Tuning a nanobody against RsfS

The starting design is a nanobody modelled against RsfS, the bacterial ribosomal silencing factor, with all three of its binding loops (CDRs) on the target. Every structure and outcome here comes from computation, not from binding measurements.

Target sequence: MEKNIDLKDLILKTLDSNKALDIISIDLKNKSSMADYMIIASGTSSRHIQALSEMVLEKLKTNGIKNSKIEGKESGDWKLVDGIDLIVHIFHPDKRKFYELEKIWSEIIPKEKVMI

Starting nanobody: QVQLVESGGALVQPGGSLRLSCAASGFTVFIYFMRWYRQAPGKEREWVAGIPPGLDGTSYEDSVKGRFTISRDDARNTVYLQMNSLKPEDTAVYYCAKLEGYDGDGPSFYWGQGTQVTVSS

This is the structural model for those sequences.
């Protein structure tokens, strides 16, 4: 519990320090055994999204999560960082690429804001 | 290796029900955007339903709202589409899809091979 909270806070801070937008943390404990937290953030460009994902991956690996990996097309508007118990999605929500993806995302993002 | 295997397609009468399954391997469905699409003969593939990663929010194309339900079983790594009150216009090959990218050309998916649903008297 405490270790996951510390790692979650570290990743939230990493995203905020590197200018990620609209950072949301969702507590998955008691909702799923697949992960403890899901973090959702936005970047402003494909390069920014890629950079954010690489920084998150590096932070996870240097803090003991060696099996962490990035998914998503290179230079895309969406990245997934699979940190096992901590899952991070980074995307460009302003791009209109696929109506249903944007609608789903806008409906499920809670009003809670990251407190950094 | 990523693999999606759809099953459960059948011939049914109008008003009937079917449950489609999409068994996934090589990745964890819980952490990805997963969707069902369908393609009727001579038509473009169209979105039917979606389930976001890690959350229970689901979305549906207008013509299937209230009749179709997408769900996920994390222990079986499987996505389902429950189809009720089936109509002849629901006849199509149904495809499971995993989001792989999102760029200037829009989203790109890894596709299963599909399962045929036929609704006729």
């Amino acid at each position: 519990m405490e270790k996951n909270i510390d790692l979650k806070d570290l990743i939230l801070k990493t995203l905020d320090s590197n200018k990620a937008l609209d950072i949301i943390s969702i507590d998955l404990k008691n909702k799923s055994s697949m992960a403890d937290y899901m973090i959702i953030a936005s970047g402003t460009s494909s390069r920014h999204i890629q950079a954010l994902s690489e920084m998150v991956l590096e932070k996870l690996k240097t803090n003991g999560i060696k099996n962490s990996k990035i998914e998503g097309k290179e230079s895309g508007d969406w990245k997934l960082v699979d940190g096992i118990d901590l899952i991070v999605h980074i995307f460009h929500p302003d791009k209109r690429k696929f109506y249903e993806l944007e609608k789903i995302w806008s409906e499920i993002i809670p009003k809670e804001k990251v407190m950094i | 290796q990523v693999q999606l295997v759809e099953s459960g397609g059948a011939l049914v009468q109008p008003g009937g029900s079917l449950r489609l399954s999409c068994a996934a391997s090589g990745f964890t469905v819980f952490i990805y955007f997963m969707r069902w699409y369908r393609q009727a003969p001579g038509k473009e593939r169209e979105w039917v339903a979606g389930i976001p990663p890690g959350l229970d929010g689901t979305s549906y194309e207008d013509s299937v709202k209230g009749r179709f339900t997408i769900s996920r079983d994390d222990a079986r790594n499987t996505v389902y589409l429950q189809m009720n009150s089936l109509k002849p216009e629901d006849t199509a090959v149904y495809y499971c899809a995993k989001l792989e990218g999102y760029d200037g050309d829009g989203p790109s998916f890894y596709w299963g091979q599909g399962t045929q649903v036929t609704v006729s008297s």

Residues are numbered sequentially along each chain, not by an antibody scheme. In CDR1, Phe30 rests on a target loop, while Ile31 and Tyr32 lie on the target's strands, with a hydrogen bond from the Ile31 backbone to target His89. In CDR2, Pro53 sits against target Met38, His89 and Trp105. From CDR3, Leu99 meets target Trp78, and Tyr102 pairs its backbone with that of target Asp77. Each trial mutates the best design so far, and its mutations carry forward only if the result scores above that design.

Trial 1. Q: Binder Glu100, in CDR3, only grazes target Gly72, Lys73 and Trp78. What does Glu100Asp do? A: It scores about level with the starting design, which stays in place. The shorter acid forms a salt bridge with target Lys73, but a new charge pair evidently need not improve the whole interface.

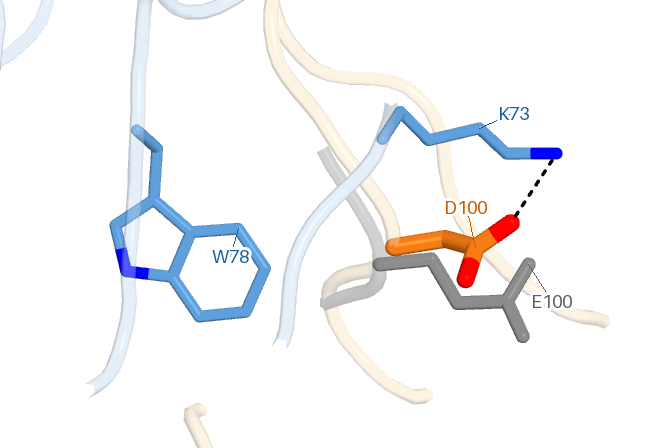
Glu100Asp near target Lys73 and Trp78, with the old side chain gray, the new one orange and target residues blue. Here and below, any dashes link polar atoms that lie close in one sampled model; the discussion ignores those that don't recur across predictions.

Trial 2. Q: Binder Phe33 lies against target His89, Leu101 and Trp105. How does Phe33Glu fare? A: The variant scores below the starting design. It cannot be placed reliably on the target, so its contacts are unknown. Putting a charge among these largely nonpolar neighbors is probably costly.

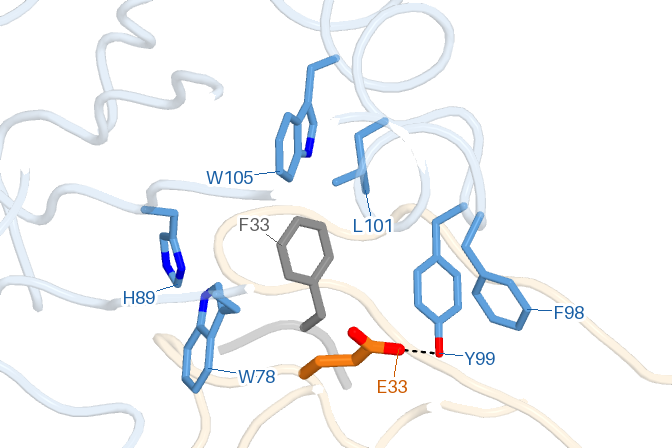
Phe33Glu with target Trp78, His89, Phe98, Tyr99, Leu101 and Trp105.

Trial 3. Q: Gly54, in CDR2, just brushes target Leu28 and Met38. What happens when Gly54Ile offers them a hydrophobic side chain? A: The design scores far below the start, and its pose is uncertain. There may be no room here, or the loop may need a backbone shape that glycine adopts most easily.

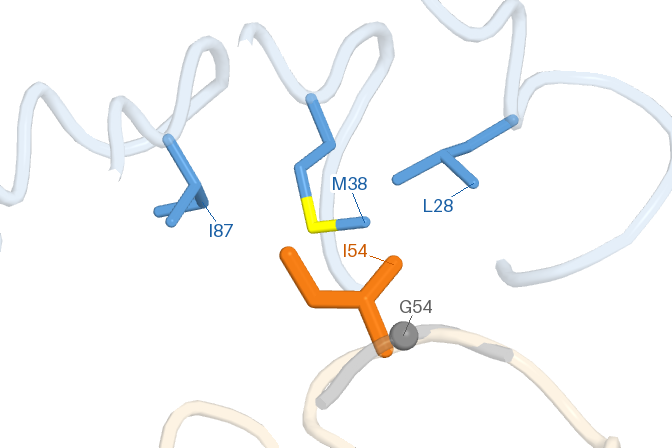
Gly54Ile beside target Leu28, Met38 and Ile87.

Trial 4. Q: Gly104, in CDR3, has no consistent partner on the target. What comes of adding a ring with Gly104Tyr? A: This scores below the starting design. No dependable pose emerges, so contacts cannot explain the loss, though a bulky ring might disturb the loop.

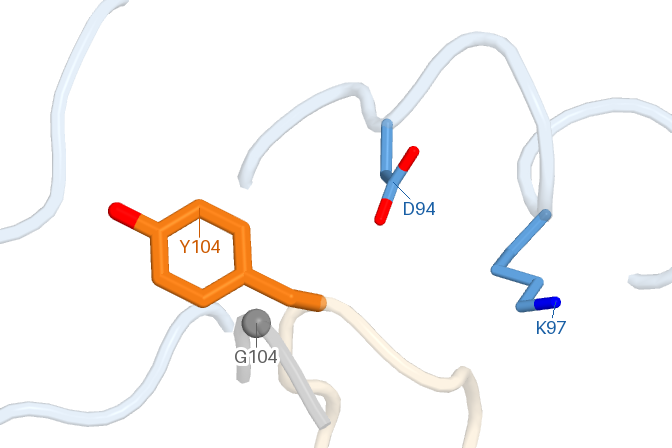
Gly104Tyr with target Asp94 and Lys97.

Trial 5. Q: Back at binder Gly54, on the edge of target Leu28 and Met38, what about the smaller addition Gly54Val? A: It scores below the start, again without a trustworthy pose. Valine and isoleucine both branch close to the backbone, and their results suggest that this spot is cramped or depends on glycine's flexibility.

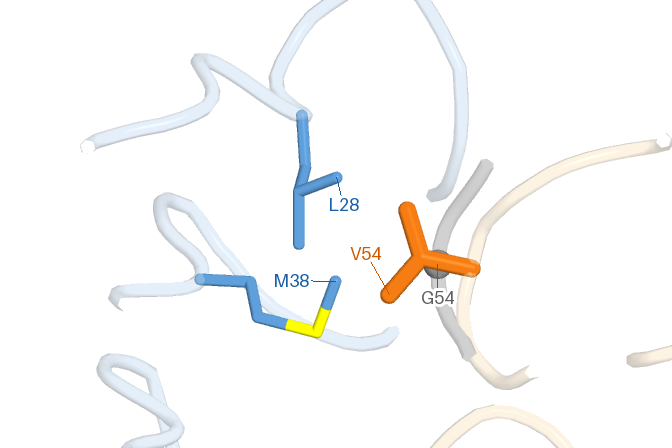
Gly54Val beside target Leu28 and Met38.

Trial 6. Q: Gly57, also in CDR2, makes faint contact with target Ile108. What is the effect of Gly57Thr? A: The variant scores above the start and becomes the best design so far. Threonine still only skims target Ile108, so the contacts do not account for the gain. It may steady the loop.

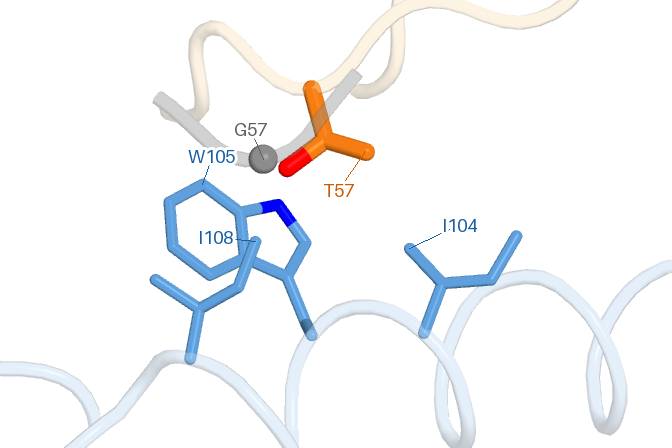
Gly57Thr near target Ile104, Trp105 and Ile108.

Trial 7. Q: Binder Pro53 rests on target Met38 and His89, while binder Tyr102 keeps its backbone bond to target Asp77 and now leans on target Phe98. How does Pro53Gly/Tyr102Arg compare? A: The pair scores far below the best design so far, with no reliable placement. Loosening CDR2 and exchanging a CDR3 ring for a charge could each hurt, and this trial cannot separate them.

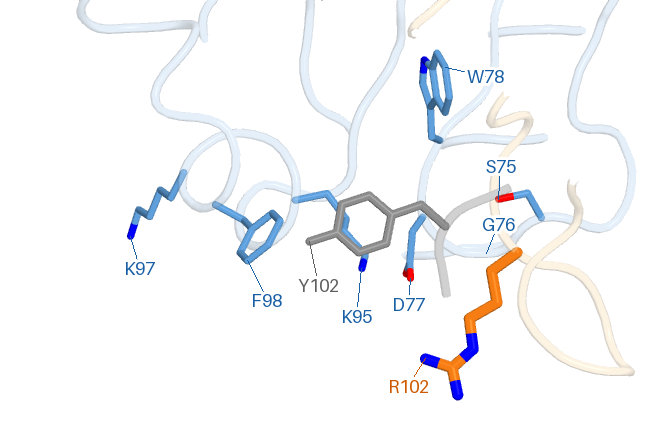
Tyr102Arg with target residues including Asp77, Trp78, Lys95 and Phe98.

Trial 8. Q: What if only binder Tyr102 changes, through Tyr102Asn, where it meets target Asp77 and Phe98? A: The result scores below the best design so far. Its pose is unsettled, but a small polar amide is probably a poor substitute for the ring's nonpolar surface.

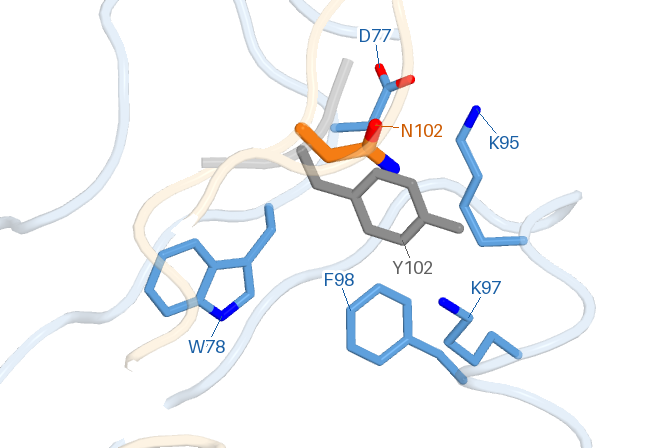
Tyr102Asn, laid onto the earlier design's pose, with target Asp77, Trp78, Lys95, Lys97 and Phe98.

Trial 9. Q: Tyr102Leu/Gly104Lys replaces that same tyrosine and a glycine that now lightly touches target Asp77. Where does it land? A: It scores above the best design so far, and both mutations join Gly57Thr. Binder Leu102 makes backbone-to-backbone hydrogen bonds with target Gly76 and Asp77 and nestles among target Asp77, Trp78, Phe91, Lys95 and Tyr99. The backbone of binder Lys104 also bonds to target Asp77. Elsewhere, binder Tyr32, Pro52 and Glu100 gain packing against target Glu71, Ile104 and Lys73, respectively. Leucine plausibly suits this aromatic-rich patch, though neither mutation can be credited alone.

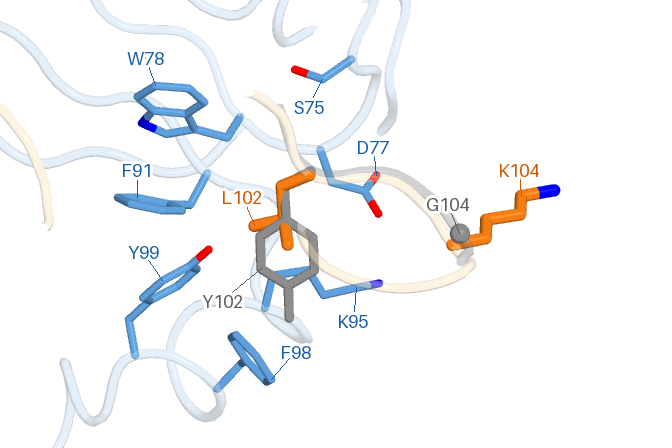
Tyr102Leu/Gly104Lys with target residues including Asp77, Trp78, Phe91, Lys95 and Tyr99.

Trial 10. Q: In CDR3, Leu99 sits on target Trp78, and binder Glu100 lies along target Lys73 in a salt bridge. What does Leu99Val/Glu100Trp do? A: It scores far below the best design so far. Valine hardly reaches target Trp78, and the new tryptophan touches target Lys73 without pairing its charge. Binder Tyr32 also trades packing on target Glu71 for a hydrogen bond. The shorter reach, the lost charge or both may be responsible.

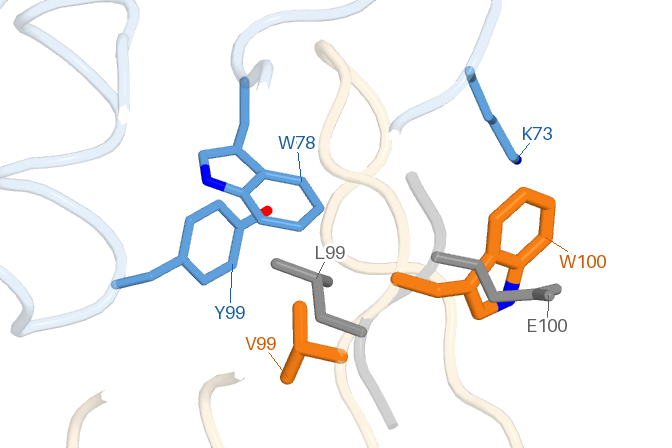
Leu99Val/Glu100Trp with target Lys73, Trp78 and Tyr99.

Trial 11. Q: Binder Phe33 now contacts target His89, Phe91 and Leu101. How does Phe33Glu fare in this setting? A: Once more it scores below the best design so far. The glutamate hydrogen-bonds to target Trp105, but one polar link apparently cannot repay the ring's lost packing.

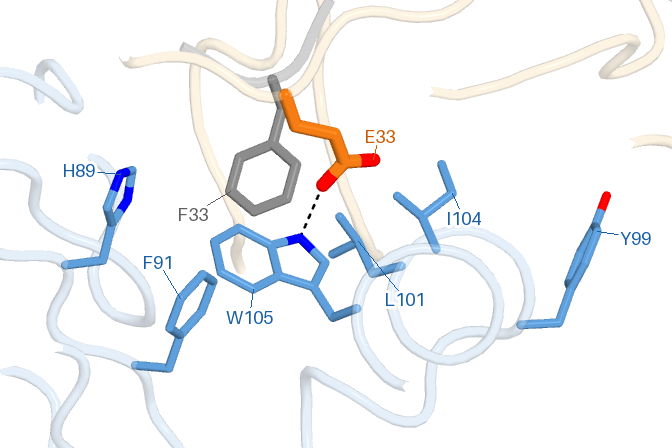
Phe33Glu with target His89, Phe91, Tyr99, Leu101, Ile104 and Trp105.

Trial 12. Q: Ser59, in CDR2, has no lasting target contact at this stage. What does Ser59Asn change? A: The design scores about the same, so serine stays. Asparagine brushes target Lys103, Ile104 and Glu107, while binder Leu102 loses its packing against target Tyr99. Such glancing new contacts probably add little.

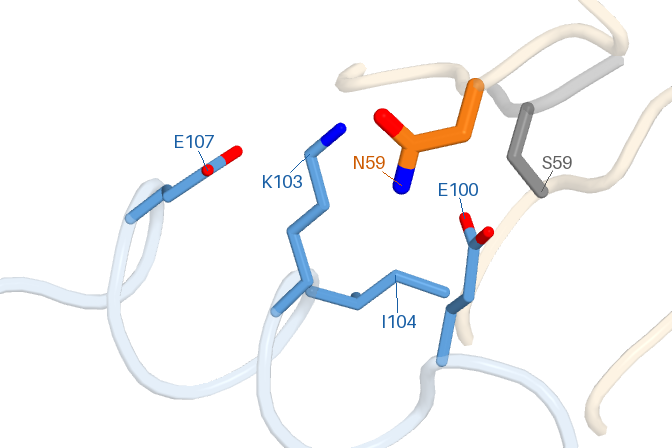
Ser59Asn near target Glu100, Lys103, Ile104 and Glu107.

Trial 13. Q: Binder Leu102 bonds to the target's backbone and occupies the patch around target Trp78 and Phe91, while Pro107, also in CDR3, rests on target Tyr99. What follows from Leu102Asp/Pro107Val? A: This variant scores far below the best design so far and yields no credible pose. An acid may be unwelcome among aromatic rings and beside target Asp77, but removing proline could also reshape the loop.

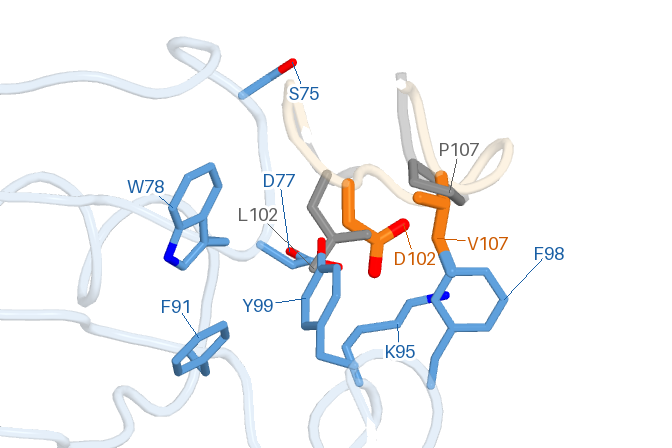
Leu102Asp/Pro107Val with target residues including Asp77, Trp78, Phe91 and Tyr99.

Trial 14. Q: Tyr32, in CDR1, lies across target Glu71, Trp78 and Leu80. What happens with the smaller ring of Tyr32His? A: It scores above the best design so far and is kept. Histidine gives up the packing on target Trp78, stays against target Glu71 and Leu80, and hydrogen-bonds to that glutamate. Binder Lys98 gains a salt bridge to the same acid, so better polar partners for target Glu71 are the likely benefit.

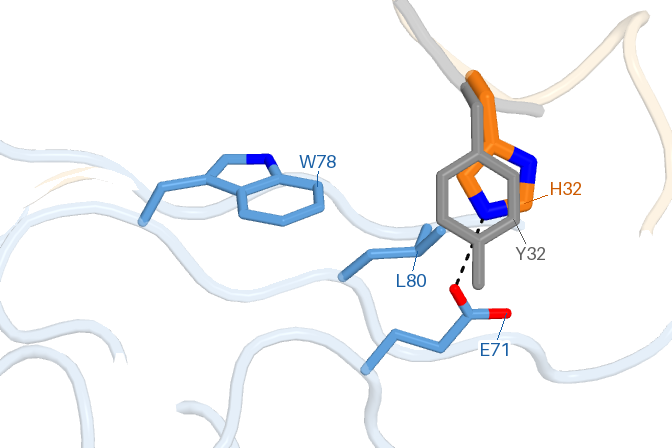
Tyr32His with target Glu71, Trp78 and Leu80.

Trial 15. Q: With that histidine in place, binder Glu100 only skims target Gly72 and Trp78. What does Glu100Asp do now? A: It scores roughly even with the best design so far and is set aside. Aspartate makes only light contact with target Gly72, Lys73 and Trp78, consistent with one loosely engaged acid replacing another.

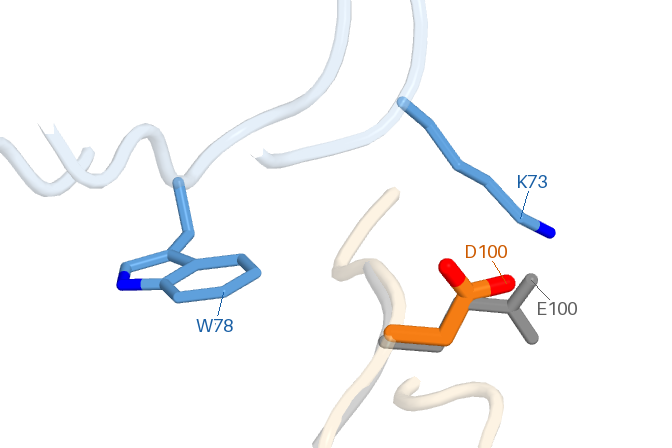
Glu100Asp beside target Lys73 and Trp78.

Trial 16. Q: In CDR1, Ile31 sits on target Leu80, Asp82 and Ile87, and binder Arg35 grazes target Tyr99. How does Ile31Tyr/Arg35Phe turn out? A: The pair scores below the best design so far. The tyrosine keeps the backbone bond to target His89 and adds hydrogen bonds to the backbone of target Met34 and Ile84, but leaves target Leu80. The phenylalanine meets target Leu101 and Ile104. Binder Tyr37, Pro52 and Leu99 gain contacts, while binder His32 and Leu102 lose packing on target Glu71 and Tyr99, respectively. The additions may come at the cost of the existing fit, and either mutation could be the cause.

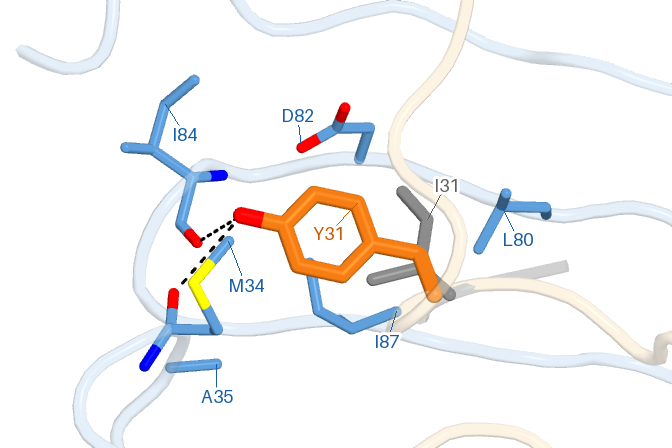
Ile31Tyr with target Met34, Ala35, Leu80, Asp82, Ile84 and Ile87.

Trial 17. Q: Binder Glu100 still skims target Gly72 and Trp78, and binder Asp103 sits loosely by target Ser75, Gly76, Asp77 and Lys95. What about Glu100Asp/Asp103Tyr? A: Together they score above the best design so far, and both carry forward. Binder Asp100 presses against target Lys73 in a salt bridge, the tyrosine rests on target Ser75, and binder framework Asp74 gains a hydrogen bond to target Ser32. Since Glu100Asp alone changes little on this same design, the tyrosine seems to make the difference, alone or in partnership. It may help by adding surface and removing an acid near target Asp77.

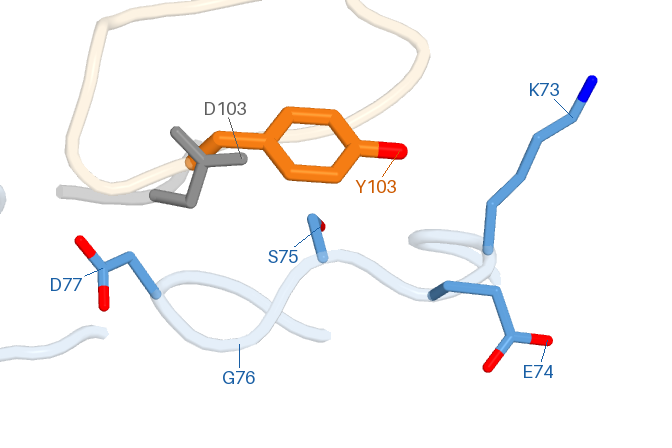
Asp103Tyr along the target stretch from Lys73 to Asp77.

Trial 18. Q: Phe30, in CDR1, is tucked against target Leu28, Ser32 and Met34. What does the larger ring of Phe30Trp do? A: It scores far below the best design so far. Tryptophan keeps those neighbors and adds target Ala35, but binder Asp74 loses its hydrogen bond to target Ser32. The bulk may displace this target loop, although the contacts hardly explain so large a drop.

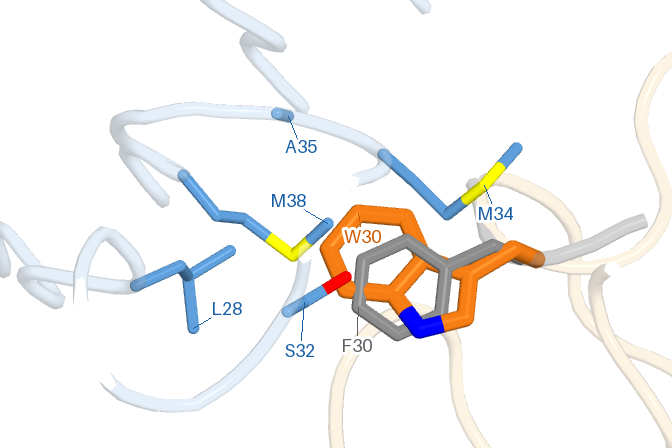
Phe30Trp with target Leu28, Ser32, Met34, Ala35 and Met38.

Trial 19. Q: Binder Phe30 holds that same loop, and binder Phe33 now sits among target Phe91, Phe98 and Tyr99. How does Phe30Ile/Phe33Leu fare? A: The variant scores far below the best design so far and cannot be positioned with confidence. Both replacements are hydrophobic, which suggests that ring shape or size matters at one or both sites.

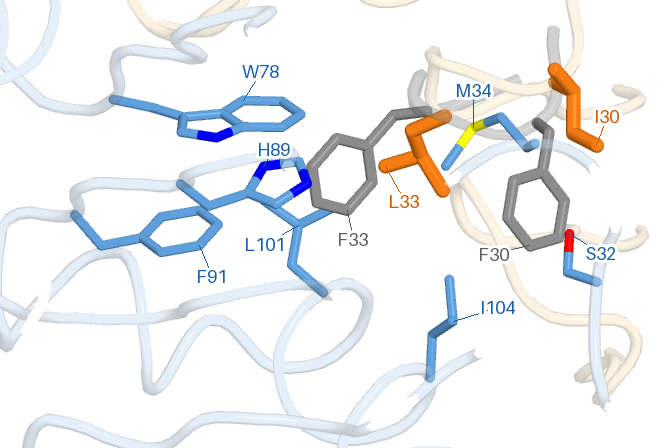
Phe30Ile/Phe33Leu with target residues including Ser32, Met34, His89 and Phe91.

The overall best is the design from trial 17, carrying Tyr32His/Gly57Thr/Glu100Asp/Tyr102Leu/Asp103Tyr/Gly104Lys. It scores far above the start, and its interface is predicted with confidence.

Final nanobody: QVQLVESGGALVQPGGSLRLSCAASGFTVFIHFMRWYRQAPGKEREWVAGIPPGLDTTSYEDSVKGRFTISRDDARNTVYLQMNSLKPEDTAVYYCAKLDGLYKDGPSFYWGQGTQVTVSS

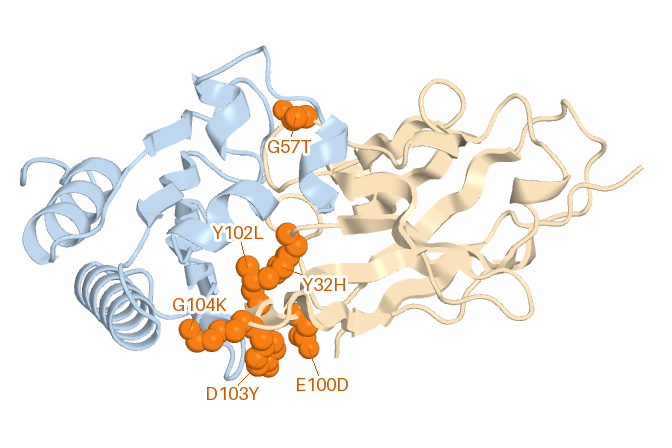
The final complex, with the target pale blue, the binder pale orange and side chains that differ from the start as orange spheres.

Against RsfS, the predictions favor closely fitted hydrophobic side chains with polar partners alongside. In CDR1, that means phenylalanine at 30 for target Leu28 and Met34, isoleucine at 31 on the strands, and phenylalanine at 33 among the target's aromatic rings. Binder His32 and Lys98 together satisfy target Glu71. In CDR2, the favored set is Pro53, Gly54 and Thr57, with the threonine ending up against target Lys103.

In CDR3, the predictions favor leucines at 99 and 102 against target Trp78, with the backbone at 102 bonded to target Asp77. An acid at binder position 100 pairs with target Lys73, and a tyrosine at binder position 103 covers target Ser75. On the binder, the predictions argue against tryptophan at 30, glutamate at 33, branched side chains at 54, asparagine at 102 and tyrosine at 104. A charge at 102 also looks unfavorable, though it appears only alongside other mutations.